Student: The target is the Death on curing protein from Pirellulales.

Target sequence: MSLRHRLSSLAEQDVAQIVEYLAKANLDAALAFIDQLSERFRLLEAYPESGERYSDPQRGLRRTSLDNYVVIYQTLDDAILIVRVVHGARDLHELL

Starting nanobody, numbered sequentially: EVQLVESGGGLVQAGGSLRLSCAASGSNPSYDFRRWYRQAPGKQRELVASIFSGFINIYVDSVKGRFTISRDNAENTLYLQMNSLKPEDTAVYYCWDGDGDNGTRDYWGQGTQVTVSS

In silico complex, binder last:
Amino acid sequence: MSLRHRLSSLAEQDVAQIVEYLAKANLDAALAFIDQLSERFRLLEAYPESGERYSDPQRGLRRTSLDNYVVIYQTLDDAILIVRVVHGARDLHELL
Amino acid sequence: EVQLVESGGGLVQAGGSLRLSCAASGSNPSYDFRRWYRQAPGKQRELVASIFSGFINIYVDSVKGRFTISRDNAENTLYLQMNSLKPEDTAVYYCWDGDGDNGTRDYWGQGTQVTVSS
Repeated sequence: MSLRHRLSSLAEQDVAQIVEYLAKANLDAALAFIDQLSERFRLLEAYPESGERYSDPQRGLRRTSLDNYVVIYQTLDDAILIVRVVHGARDLHELL
Repeated sequence: EVQLVESGGGLVQAGGSLRLSCAASGSNPSYDFRRWYRQAPGKQRELVASIFSGFINIYVDSVKGRFTISRDNAENTLYLQMNSLKPEDTAVYYCWDGDGDNGTRDYWGQGTQVTVSS
């Protein structure tokens, strides 16, 4: 049985802000982002270890790139927890 | 395989309200990637509202503030609350599911008619 993903409260806010930003310029861009994000989450459910380990092993975090964004996630016993979705150049240590 | 059945359409006077329901059978994923579309006679089908992961909602500008998309995972049901209805909202409303088994296909309902009279 494959794991299912869940979003943290911060990841939900991250996605909502990205969607709002994109939708101001082009509704289709916001919808495309959601489609791509949904596909990436399904990939993580099937291949939880596909993302790169984060350098702080005590947190058990992984990251994967989606265009200019980075999805930060953690594999739990019962789920894939999406921790953050952030623009790729940011200092991930400060965000976590 | 997912099957979608819309209900709750009807005839209503301008300014009125309707609540559309979309019951899904088949798969029940942990997150819900659902949309409402509508198609007026002679026009292309257009997005009305999209919900992703329970909290990420997108609305077309013409319905913002009047329509609310929501879901009930226990009932596997998607809703569209439509308030302050206008004659321009007259259309066939379709439910859409984007969760497909591993994203391989979209699923559509058969549609429900909403008619708003002045």

All structures and binding outcomes here come from computed models of the complex, not from measurements.

What does Y31Q/F33G/I58E/G98E do in the first round?

Tutor: The modelled interaction gets much weaker, and the variant has no reliable placement. In the starting binder, Y31 hydrogen-bonds to target S38, F33 rests against target I34, D35 and S38, and G98's backbone bonds to target R42. Binder I58 covers target V19, L27 and L31, a hydrophobic patch that probably suits glutamate poorly, though no single substitution can be blamed.

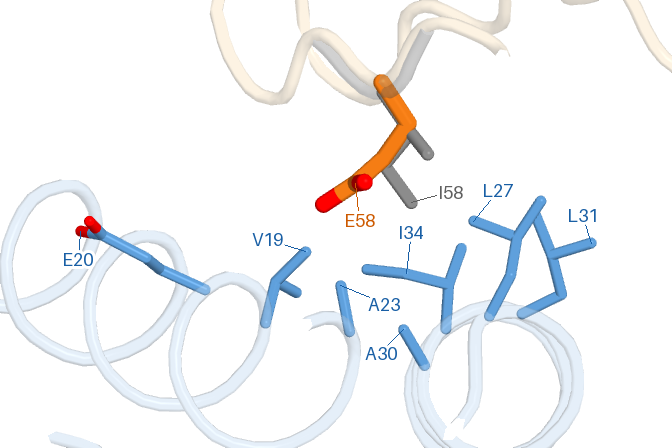
I58E laid onto the earlier pose near target V19, L27 and L31, with the old side chain gray, the new one orange and target residues blue. The close-ups each come from a single predicted structure, whose polar contacts are dashed; some don't hold up in repeat predictions, and the text doesn't count them.

Student: What about F33V alone?

Tutor: It ranks far higher and becomes the working design. In CDR1, valine only grazes target I34, D35 and S38, where phenylalanine pressed against them, but neighbouring binder D32 gains hydrogen bonds to target H5 and S38. Removing the ring may let the loop settle better against the helix.

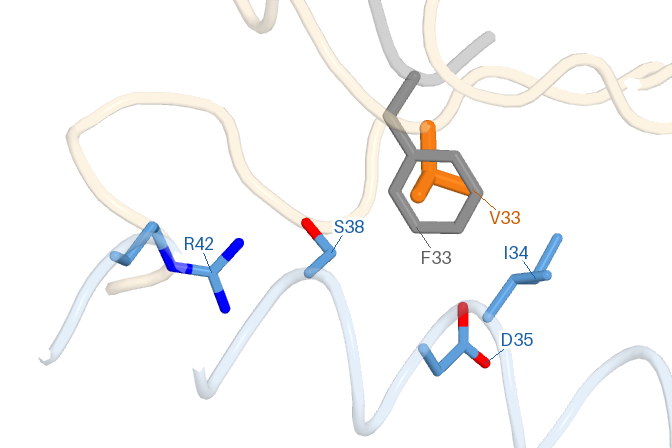
F33V beside target I34, D35, S38 and R42.

Student: And adding D32I/S50R/Y59T?

Tutor: That ranks far lower, with no trustworthy pose to inspect. Isoleucine cannot make binder D32's side-chain hydrogen bonds. In CDR2, S50 lay just within reach of target L31 and I34, and Y59 of target L27. A long, charged arginine may fit badly there, but the cause remains uncertain.

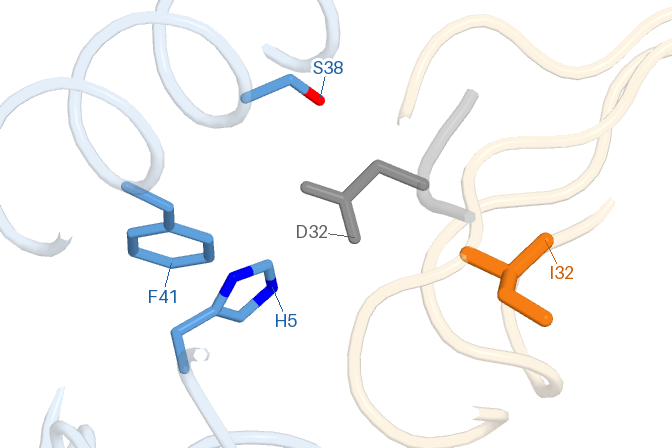
D32I with target H5, S38 and F41.

Student: How does F52V fare?

Tutor: The modelled interaction gets weaker. Binder F52 spans target V15, I34, L37, S38 and F41, while valine keeps only I34. Binder Y31 picks up target S38 and F41, but D32 loses its hydrogen bonds. This largely hydrophobic surface seems to need more side chain than valine offers.

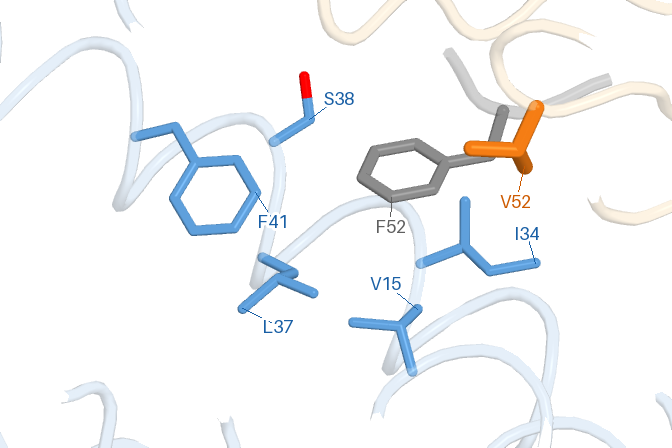
F52V among target V15, I34, L37, S38 and F41.

Student: What if we reverse a charge with R35D?

Tutor: The variant ranks lower. Binder R35 forms a salt bridge with target D35, lies against target L31 and hydrogen-bonds to its backbone. The short, acidic replacement holds no lasting contact. Binder R105 now pairs with target D35 and G98's backbone bonds to target R42, apparently without making up the loss.

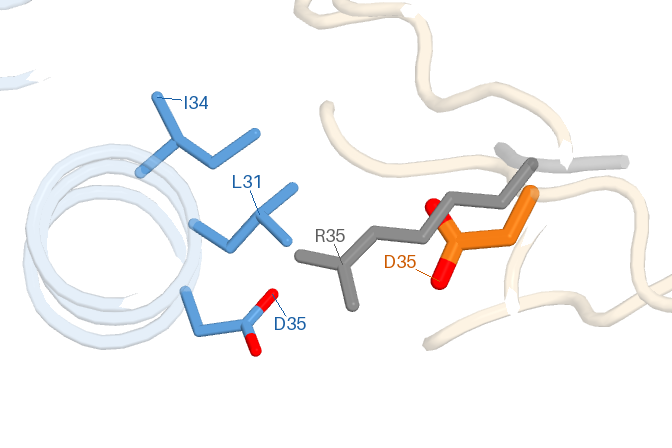
R35D facing target L31, I34 and D35.

Student: Suppose the round is R35H/F52L/F55N/I58V.

Tutor: It ranks lower, and the pose shifts. Histidine hydrogen-bonds to target D35 in place of the salt bridge. Binder L52 misses target V15 and F41, N55 only brushes target E12 where F55 covered L7, E12 and V15, and V58 sits loosely by target V19 and L27. Binder D32's bonds also go. Shrinking these side chains together plausibly thins the interface.

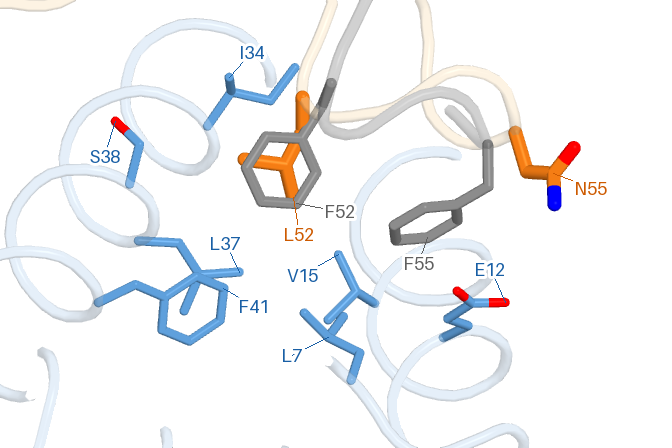
F52L and F55N with target L7, E12, V15, I34 and F41.

Student: What happens with Y31A/D32L/N102I?

Tutor: The ranking is about level, so the working design stands. The binder gives up Y31's hydrogen bonds to target H5 and E45, D32's to target H5 and S38, and N102's backbone bond to target R42. Binder L32 instead nestles against target H5, S38 and F41. That packing may compensate, or those bonds may contribute little.

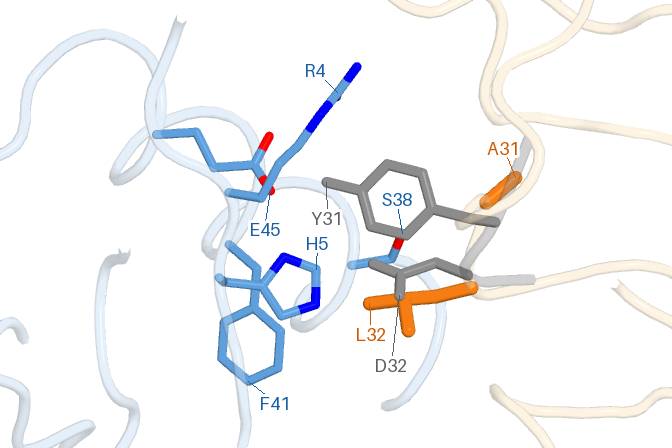
D32L and Y31A near target R4, H5, S38, F41 and E45.

Student: And S53A?

Tutor: The modelled interaction is essentially unchanged, and alanine is not kept. Neither residue makes lasting contact with the target from this CDR2 position, so the serine hydroxyl seems dispensable.

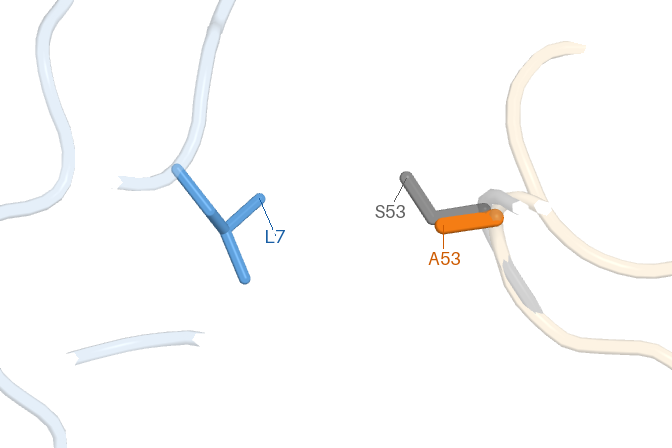
S53A near target L7.

Student: What about P29I/S53E/I56L?

Tutor: The modelled interaction gets stronger, and all three enter the working design. Binder E53 reaches the target's strand, hydrogen-bonding to H5 and lying against L7. Binder L56 keeps target A16 and V19 but lets go of V15, while position 29 stays out of contact. Binder L47 gains target L27 and binder I58 gains target I34, although D32's bonds disappear. Glutamate's reach is a plausible contributor, but it is not tested alone.

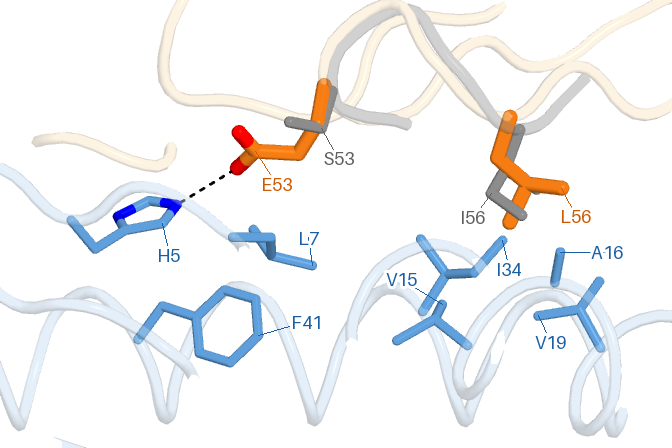
I56L and S53E with target H5, L7, V15, A16 and V19.

Student: From there, what does S30T/Y31A/G98L/N102L do?

Tutor: It ranks higher, and this set is carried forward too. In CDR3, L102 lies against target L43, A46 and Y47, where asparagine merely skimmed R42, and L98 meets target D35, which glycine did not. Binder A31 gives up tyrosine's contact with target R4, but T30's backbone now bonds to target R42. Binder D32 regains target S38, and T104 meets target E39. Covering more hydrophobic surface probably helps, though the credit belongs to the group.

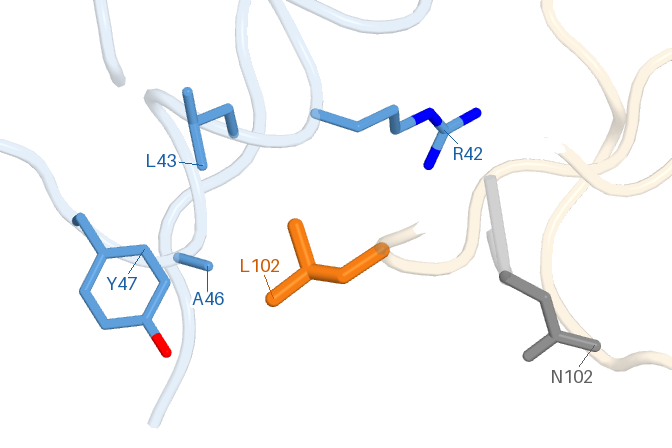
N102L near target R42, L43, A46 and Y47, with the old binder laid onto the new pose.

Student: How about I29L/T30R/F55R?

Tutor: The predicted interaction weakens. Binder R30 forms a salt bridge with target E45 but sits close to the positive target R4 and R42. Binder R55 pairs with target E12, abandoning phenylalanine's contacts with L7 and V15. Binder L29 stays clear of the target, and D32's bond to target S38 goes. Repulsion and lost packing may outweigh the new salt bridges.

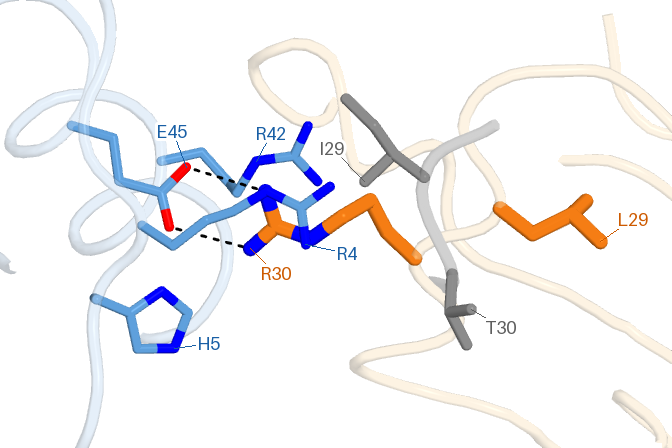
T30R and I29L near target R4, H5, R42 and E45.

Student: And I29R/D32Q/R35G?

Tutor: That ranks much lower. Binder R29 also reaches target E45 while crowding target R4 and R42, which isoleucine hardly touched. Glutamine keeps binder D32's hydrogen bond to target S38 but cannot keep its salt bridge with R42. Glycine loses binder R35's whole hold on target L31 and D35. Any of these could contribute.

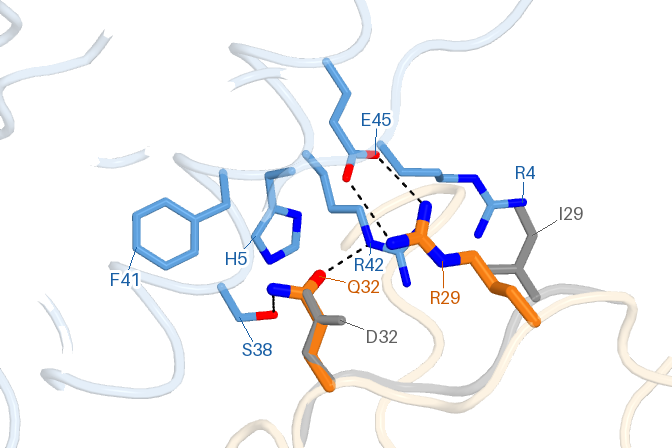
D32Q and I29R with target R4, H5, S38, R42 and E45.

Student: What comes of L56K/L98F/L102M?

Tutor: The modelled interaction gets weaker. Lysine still lies on target A16 and V19, but brings a charge to a nonpolar spot. Binder M102 only grazes target Y47, losing leucine's fit against L43 and A46. Binder F98 extends from target D35 to S38 and E39, and D99 pairs with target R42, yet those gains seem insufficient.

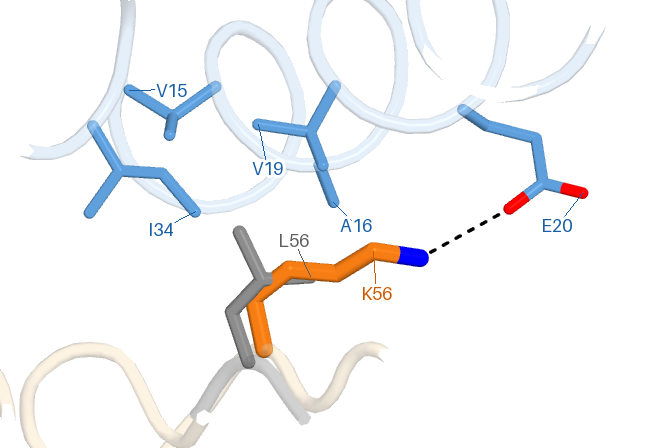
L56K beside target V15, A16, V19 and E20.

Student: What about F52M/E53Y/F55K?

Tutor: It ranks lower. Tyrosine preserves binder E53's hydrogen bond to target H5, but M52 keeps only target I34 and S38, and K55 trades phenylalanine's packing for a salt bridge with target E12. Binder D32 also loses its bond to target S38. Losing both rings from the hydrophobic surface is a likely explanation.

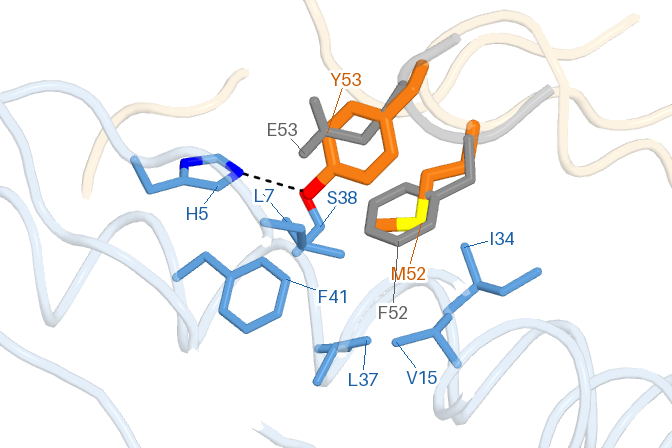
F52M and E53Y with target H5, L7, V15, I34 and F41.

Student: Does T104G change anything?

Tutor: The ranking holds roughly steady, and threonine stays. Glycine drops the contact with target E39, and binder T30's bond to target R42 goes while binder L102 gains contact with R42. The threonine side chain appears to matter little.

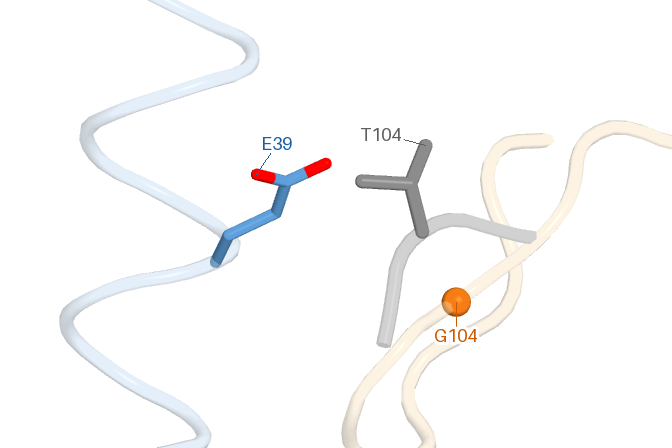
T104G next to target E39.

Student: And G100P?

Tutor: The modelled interaction is about as strong as before, so glycine stays. Both residues only brush target R42, and binder T104 slips off target E39. CDR3 seems to tolerate proline's stiffer backbone here without benefiting.

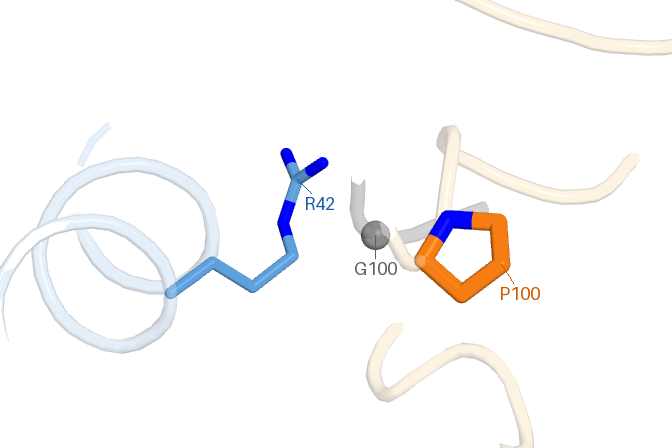
G100P near target R42.

Student: What does R35I do?

Tutor: The modelled interaction gets far weaker, and the binder adopts a different pose. Isoleucine still touches target L31, but can make neither arginine's hydrogen bond to that backbone nor its salt bridge with target D35. Together with R35D, this suggests that arginine's length and polar tip help position the binder.

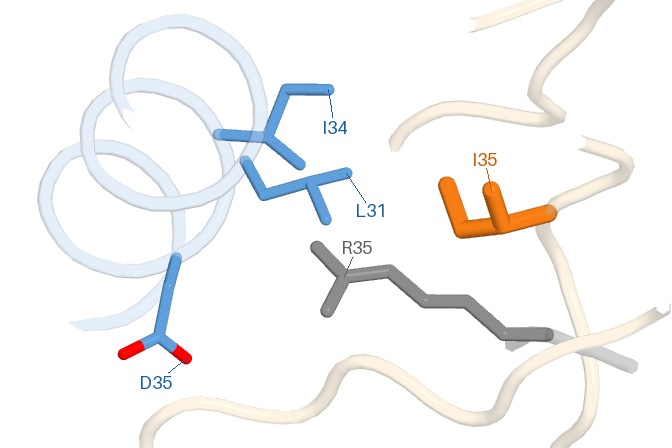
R35I with target L31, I34 and D35.

Student: Which design comes out best overall?

Tutor: The working design from round ten, which carries P29I/S30T/Y31A/F33V/S53E/I56L/G98L/N102L. It ranks far above the start, and its interface is confidently predicted.

Its sequence is: EVQLVESGGGLVQAGGSLRLSCAASGSNITADVRRWYRQAPGKQRELVASIFEGFLNIYVDSVKGRFTISRDNAENTLYLQMNSLKPEDTAVYYCWDLDGDLGTRDYWGQGTQVTVSS

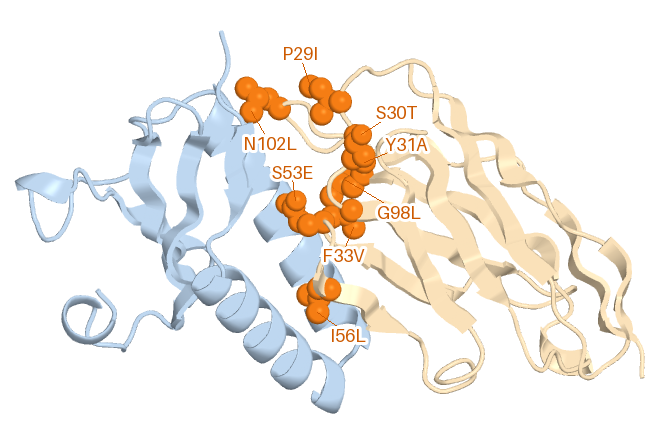
The whole final complex, with the target pale blue, the binder pale orange and side chains that differ from the start as orange spheres.

Student: So what does this target want from a binder?

Tutor: The predictions favor arginine at binder position 35, engaging target D35 and L31, and phenylalanine at 52, spanning target V15, I34, L37 and F41. At 33 they prefer valine to the bulkier phenylalanine. Single substitutions support each of these.

Evidence from grouped substitutions is less certain. It favors hydrophobic binder residues around that core: F55 by target L7 and V15, L56 and I58 by target V19, and L102 by target L43, A46 and Y47, with L98 against target D35. Binder E53 supplies a hydrogen bond to target H5. Binder D32 suits target S38 and R42, although a variant with leucine there holds its rank, and positions 100 and 104 look tolerant.

The models argue against replacing binder R35 or shrinking F52. More tentatively, they disfavor positive charges at binder positions 29 and 30 beside target R4 and R42, and trading hydrophobic packing for charge at 55, 56 or 58, even when a new salt bridge forms.